Side-chain changes in a minibinder against a ParB/Spo0J protein

Our target is a ParB/Spo0J HTH domain-containing protein from Cyanophyceae, with this sequence: MSWESFVSSRLPLLNLPDEVIEALRQGQIEYTKAQAIARLKDTQARQALLFEAIQENLSLKEILERIRLQRKPQEKPQSLKTLFKETSNRLQKAKFWDNPEKQQVLEKLLKQMEALLAEE

We start from this 70-residue minibinder: SPEDAPLPGESPAEIRLKRLKNAFNRDYAKMTAAEDRLKASSDGRERRRLQAALRTLERRLQASDRAIDQ

Predicted complex (target, then binder):
């Protein structure tokens, strides 16, 4: 085997971070999960996610979600949280609580919000 | 794709698994590129298109993941 052939065939494996390669060798994590985690550029975040993925047996879907949260500043999620906070403040200060039609609608909305919280 | 080509001595099972892993890697790279493009985009129609593409790529990654485990 020539040096160029050895390098060409082995470099993709050698591009994985050492901690990810070791976890693969020990059977602690599956190939697709390892590849996803390895693409995370921040070394500290990558090592933390790798540890969490092994300890909590995270699915690929859960790993991808954690990577998305780490890769971007909060643009639209921050705006949604701001909208919720402002809307809640307005509801607490509003005098609509005496309106029966609005009470019915609001009760249904609150029950839907509670159902979302229970699913977590 | 050149990375999907059979090599001498590979069994059909080895070729299938190689192609699945390569497809996963390609789709993951596309997802990363789409996320980067979405971060840079201010055009509402482009953003909606990228978000739909990201949902499709996530489904494909999960399907490839299940196929690799089999």
């Amino acid at each position: 085997m020539s040096w160029e052939s050895f390098v060409s065939s082995r470099l993709p494996l050698l591009n994985l971070p050492d901690e990810v390669i070791e976890a693969l060798r020990q059977g602690q994590i599956e190939y697709t999960k390892a590849q996803a985690i390895a693409r995370l550029k921040d070394t500290q975040a990558r090592q933390a996610l790798l540890f969490e993925a092994i300890q909590e047996n995270l699915s690929l879907k859960e790993i991808l979600e954690r990577i998305r949260l780490q890769r971007k500043p909060q643009e639209k999620p921050q705006s949604l949280k701001t909208l919720f906070k402002e809307t809640s403040n307005r509801l607490q200060k509003a005098k609509f609580w005496d309106n029966p039609e609005k009470q019915q609608v609001l009760e249904k909305l609150l029950k839907q919000m509670e159902a979302l919280l229970a699913e977590e | 794709s050149p990375e999907d080509a059979p090599l001498p001595g590979e069994s059909p099972a080895e070729i299938r698994l190689k192609r699945l892993k390569n497809a996963f890697n390609r789709d993951y790279a596309k997802m990363t590129a789409a996320e980067d493009r979405l971060k840079a985009s201010s055009d509402g129609r482009e953003r909606r298109r990228l978000q739909a593409a990201l949902r499709t790529l996530e489904r494909r990654l999960q399907a490839s993941d299940r196929a690799i485990d089999q």

Every structure and every effect on binding here comes from computation, with nothing measured in the laboratory.

With the starting binder as our template, we change glutamine 62 to aspartate, in its second helix, and predicted binding stays about the same. Gln62 only grazes the target's Lys61, and the aspartate finds no lasting partner as the binder shifts, so there seems little to lose.

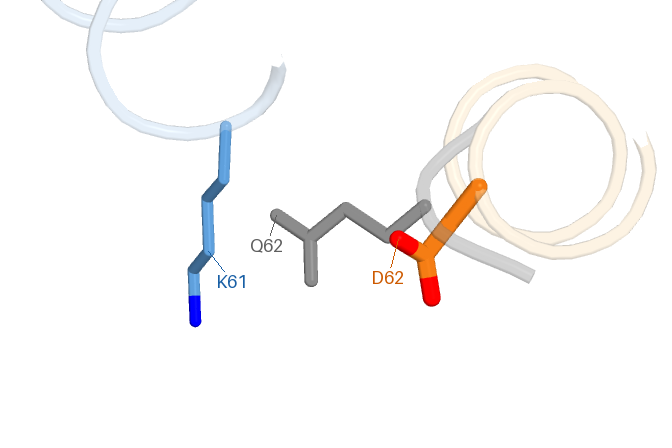
Glutamine 62 to aspartate beside target Lys61, with the old side chain gray, the new one orange and target residues blue. Only one of the repeated predictions is pictured each time, with dashes for its possible hydrogen bonds; the description keeps to bonds found in a majority of the models.

In the first helix, we change aspartate 36 to tyrosine. This mutant ranks worse. Asp36 forms a salt bridge with the target's Arg71, which a neutral ring cannot replace. That loss is the likely cause, although the mutant cannot be placed reliably on the target.

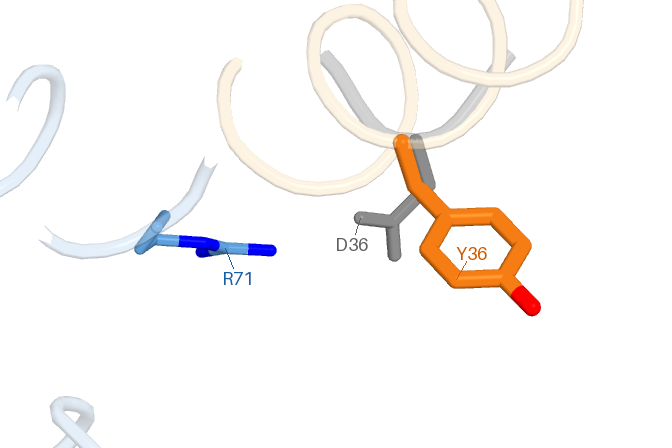
Aspartate 36 to tyrosine near target Arg71, with the mutant laid onto the template's pose.

Changing isoleucine 68 to histidine, near the end of the second helix, is predicted to be harmful. Ile68 only brushes the target's Thr32, and the mutant's position is uncertain, so the contacts leave this result unexplained.

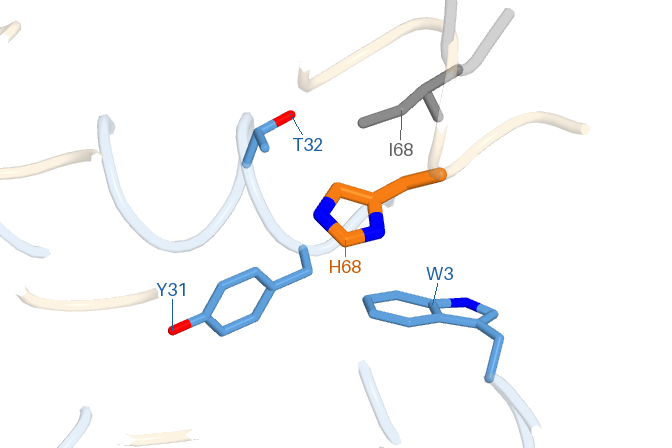
Isoleucine 68 to histidine, with target Trp3, Tyr31 and Thr32.

Now take lysine 21 to tyrosine, in the first helix. The ranking hardly moves. Lys21 rests against the target's Tyr31; the new ring keeps that partner and, in a shifted pose, also reaches the target's Phe6 and Leu11. The extra hydrophobic contact brings no clear predicted gain, and the lysine stays.

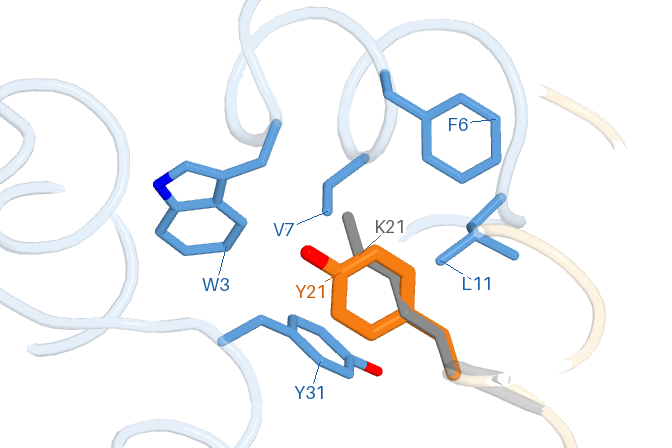
Lysine 21 to tyrosine near target Phe6, Leu11 and Tyr31, with the template laid onto the new pose.

Methionine 31 to leucine, also in the first helix, is predicted to be harmless. Met31 makes only glancing contact with the target's Leu64, and leucine holds no steady contact once the binder shifts. That light touch appears dispensable, but the template is unchanged.

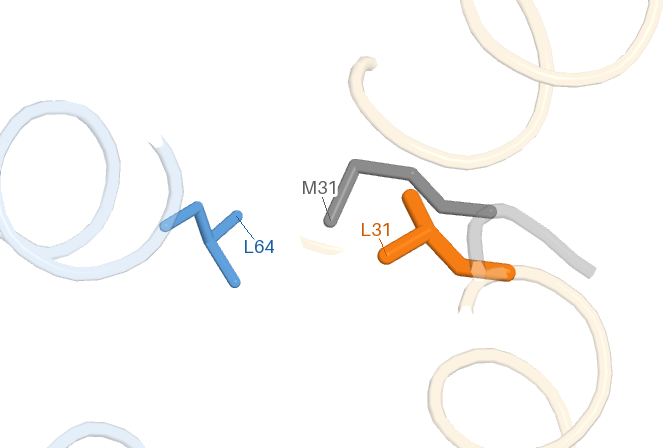
Methionine 31 to leucine beside target Leu64.

What about methionine 31 to tyrosine? Predicted binding is weaker, and no dependable bound arrangement emerges. Since leucine gives up the touch on the target's Leu64 without penalty, the trouble may be fitting a large, rigid ring here.

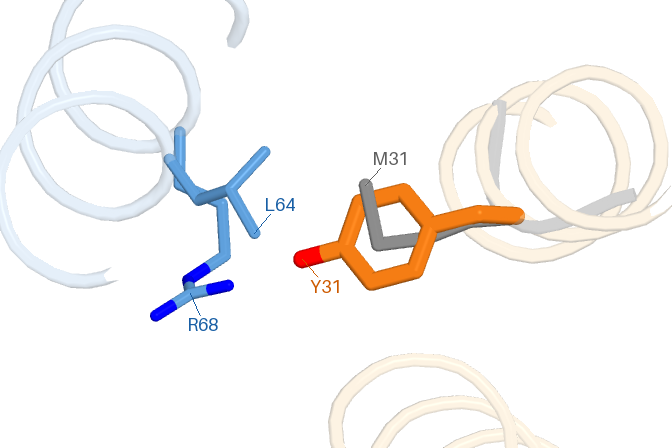
Methionine 31 to tyrosine near target Leu64 and Arg68, with the mutant laid onto the template's pose.

Further along the first helix, we change lysine 39 to aspartate, and predicted binding is stronger. Lys39 brings a positive charge to the fringe of the target's Arg71, whereas Asp39 forms a salt bridge with it. Trading like charges for opposite ones plausibly explains the gain. The pose also adjusts: binder Asn25 and Gln62 settle against target Tyr31 and Lys61 respectively, binder Tyr28 leaves target Leu64, and binder Asp69 no longer sits close to the target's similarly charged Glu30. This mutant becomes the template.

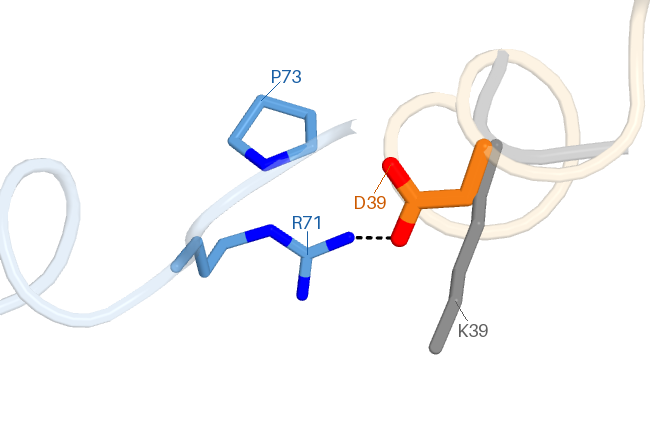
Lysine 39 to aspartate near target Arg71 and Pro73, with the previous template laid onto the new pose.

Glutamate 58 to tryptophan, in the second helix, is expected to reduce affinity sharply. Glu58 pairs with the target's Arg68 in a salt bridge. Tryptophan removes the charge and adds considerable bulk; either could matter, and without a trustworthy pose we cannot separate them.

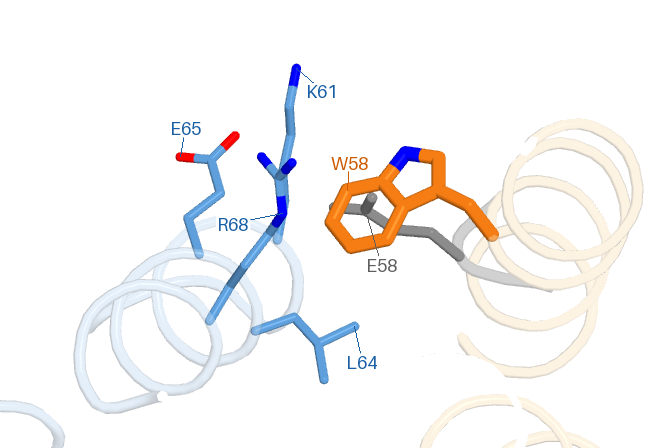
Glutamate 58 to tryptophan among target Lys61, Leu64, Glu65 and Arg68.

In the same helix, arginine 47 to glutamate leaves predicted binding much as it was. Arg47 skims the target's Gln74 and Glu75, and after a shift Glu47 skims its Lys76. The position seems too peripheral for a charge reversal to matter, and we keep the arginine.

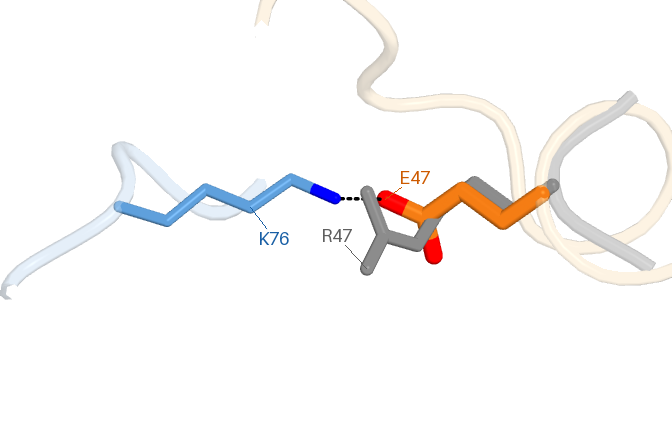
Arginine 47 to glutamate near target Lys76, with the template laid onto the new pose.

Back in the first helix, we change tyrosine 28 to leucine. The mutant ranks far better. Tyr28 hydrogen-bonds to the target's backbone at Gln35 and Ala36 and lies against its Ala36 and Arg39. Leucine gives up the hydrogen bonding and nestles against all three residues, while the pose shifts and binder Asn25 loses its packing against target Tyr31. Perhaps a smaller, nonpolar side chain fits this helical surface better and avoids the cost of pulling a hydroxyl out of water. Leu28 joins Asp39 in the template.

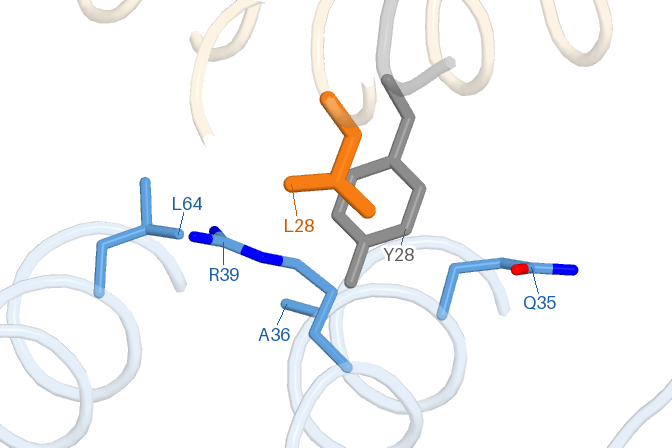
Tyrosine 28 to leucine, with target Gln35, Ala36, Arg39 and Leu64.

Next come two first-helix changes together, phenylalanine 24 to glutamine and aspartate 39 to tyrosine. Predicted binding is much weaker. Phe24 covers the target's Thr32 and Leu60; glutamine keeps contact with that threonine and hydrogen-bonds to it, but loses the leucine. Tyr39 trades the salt bridge for faint contact with the target's Arg71, Pro73 and Lys76. Binder Asn25 also loses its hydrogen bond to target Tyr31. Either change could be responsible, or both.

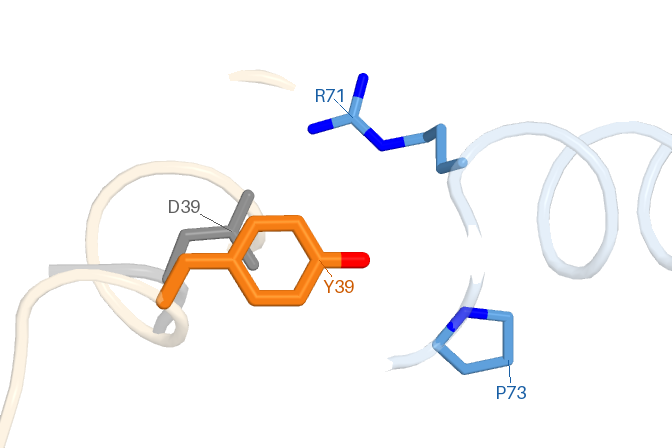
Aspartate 39 to tyrosine near target Arg71 and Pro73, with the template laid onto the new pose.

With glutamate 35 to valine, in the first helix, the binder ranks far worse. In the template, Glu35 lies against the target's Arg71. Valine is short, branches close to the backbone and is less comfortable in helices, so it may fail to reach the arginine or may unsettle the helix. Its placement is too uncertain to tell.

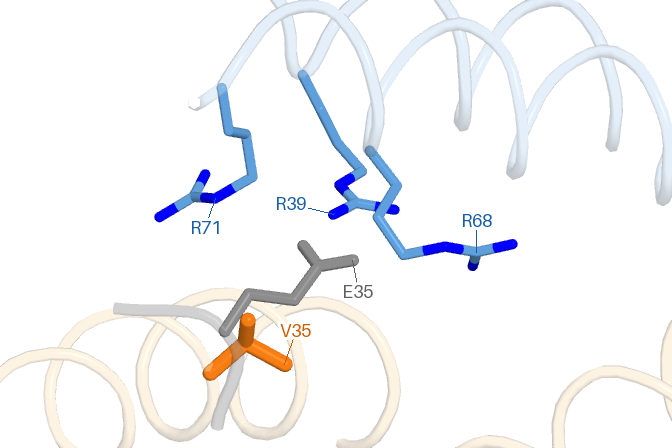
Glutamate 35 to valine near target Arg39, Arg68 and Arg71, with the mutant laid onto the template's pose.

We now pair glutamate 3 to valine, in a binder loop, with threonine 32 to glutamate, in the first helix. Together they are predicted to be harmless. Position 3 has no lasting contact either way. At 32, a hydrogen bond to the target's Arg39 becomes a salt bridge, perhaps a roughly even exchange. Neither change is kept.

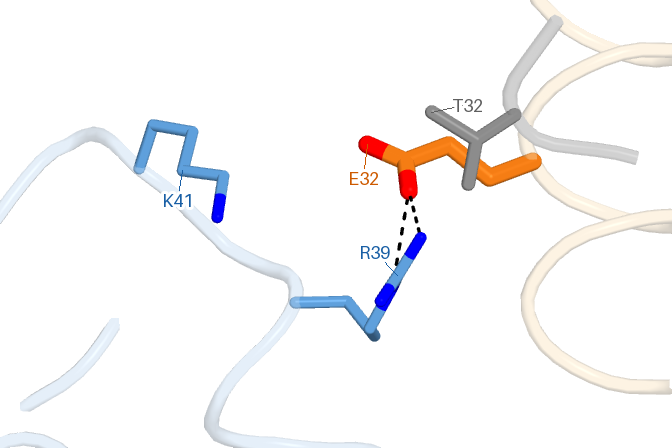
Threonine 32 to glutamate, with target Arg39 and Lys41.

At that same binder position, threonine 32 to glutamine ranks about level with the template. Glutamine leans on the target's Arg39 without the threonine's hydrogen bond, which suggests that this bond is replaceable. The threonine stays.

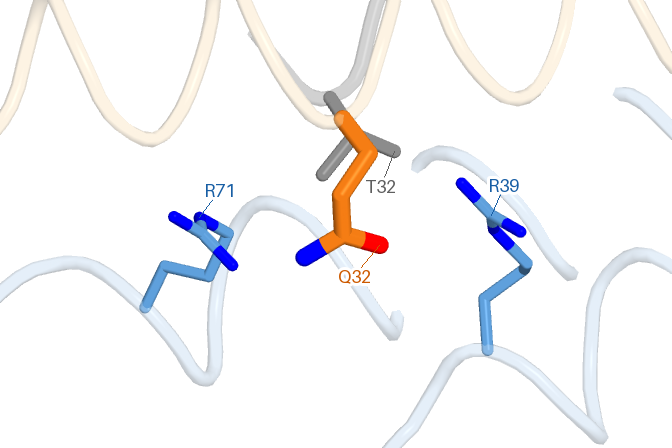
Threonine 32 to glutamine, with target Arg39 and Arg71.

Take one change in each helix, glutamate 35 to glutamine and glutamine 62 to leucine. The pair is expected to enhance affinity. Binder Gln35 lies against target Arg71 as the glutamate does, so that contact needs no negative charge. Where Gln62 only grazes target Lys61 in this template, Leu62 packs against both that lysine and target Leu60. The added hydrophobic contact is a plausible explanation, but neither change is tested alone. Both enter the template.

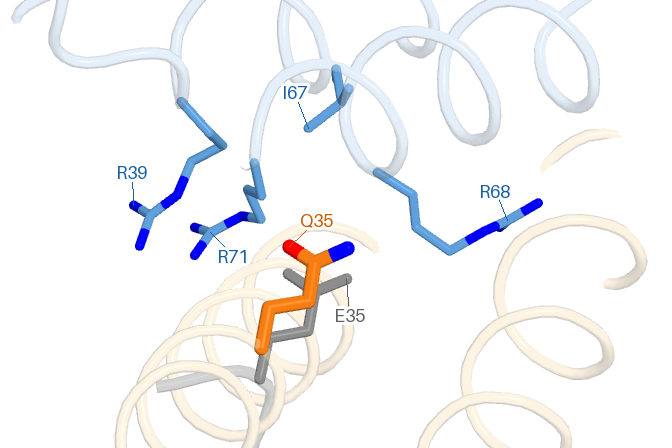
Glutamate 35 to glutamine among target Arg39, Ile67, Arg68 and Arg71.

Lysine 21 to leucine, in the first helix, is predicted to be very harmful. Lys21 rests on the target's Tyr31, but the mutant is modelled in a different pose, with Leu21 against the target's Leu83, Phe84 and Leu109. Since tyrosine is tolerated here in the starting binder, a long side chain with a polar tip may help favor the original site.

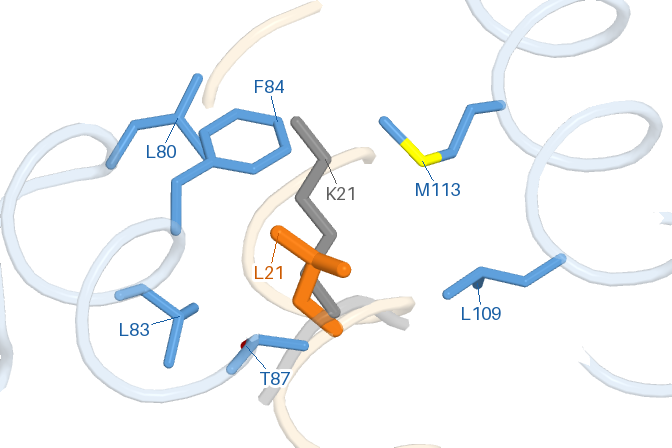
Lysine 21 to leucine near target Leu83, Phe84 and Leu109, with the template laid onto the new pose.

Suppose we combine threonine 32 to tryptophan and glutamine 35 to tyrosine, both in the binder's first helix. Predicted binding is essentially unchanged. Trp32 replaces the hydrogen bond to target Arg39 with packing across Arg39, Leu40, Ile67 and Arg71. Tyr35 keeps contact with target Arg71, adds a backbone hydrogen bond with it and reaches Arg68, while binder Met31 settles on target Leu64. The contacts do not explain why so much added packing yields no advantage, and the template stands.

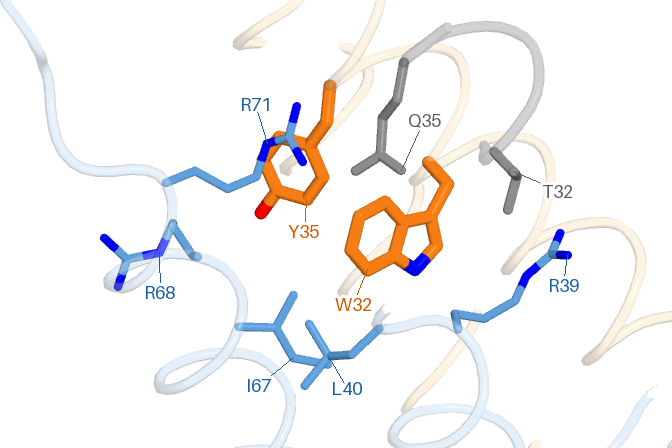
Threonine 32 to tryptophan and glutamine 35 to tyrosine, with target Arg39, Leu40, Ile67, Arg68 and Arg71.

Changing asparagine 25 to aspartate, in the first helix, makes little difference to the ranking. Both side chains hydrogen-bond to the target's Tyr31, and as the pose shifts, the packing moves from the target's Gln35 to that tyrosine. Similar size and a preserved bond probably account for the tie, and the asparagine remains.

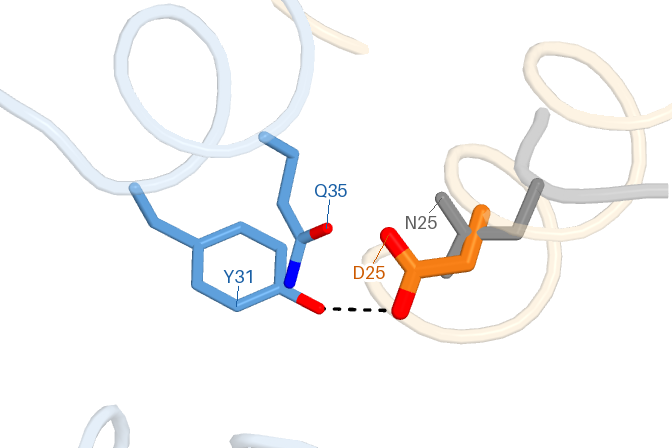
Asparagine 25 to aspartate, with target Tyr31 and Gln35.

The best design of the series carries tyrosine 28 to leucine, glutamate 35 to glutamine, lysine 39 to aspartate and glutamine 62 to leucine. It ranks far better than the start, and its interface is predicted with confidence. Here is its sequence: SPEDAPLPGESPAEIRLKRLKNAFNRDLAKMTAAQDRLDASSDGRERRRLQAALRTLERRLLASDRAIDQ

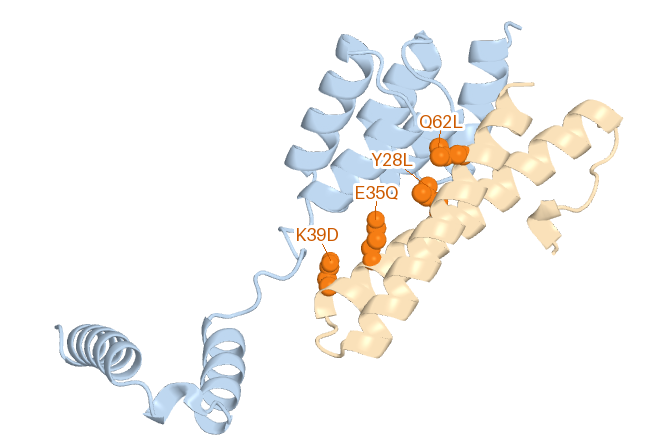
The whole final complex, with the target pale blue, the binder pale orange and the side chains that differ from the start as orange spheres.

So what does this target want from a binder? The predictions favor acidic side chains facing its arginines: aspartates at binder positions 36 and 39 for Arg71, and glutamate rather than tryptophan at 58, although that residue's bridge to Arg68 is not among the final contacts. They also favor hydrophobic packing, most clearly from Leu28 against target Gln35, Ala36 and Arg39. Binder Phe24 and Leu62 both cover target Leu60, though their support comes from paired changes. Nearby, binder Leu61 meets target Leu64 and binder Asp65 hydrogen-bonds to target Thr32, both untested.

Binder position 35 appears to need a side chain long enough to lie against target Arg71, position 25 accepts asparagine or aspartate as a partner for target Tyr31, and position 32 is tolerant. The predictions advise against leucine at 21, valine at 35, tyrosine at 31 or 36 and histidine at 68, and against giving up a salt bridge to make room for an aromatic ring.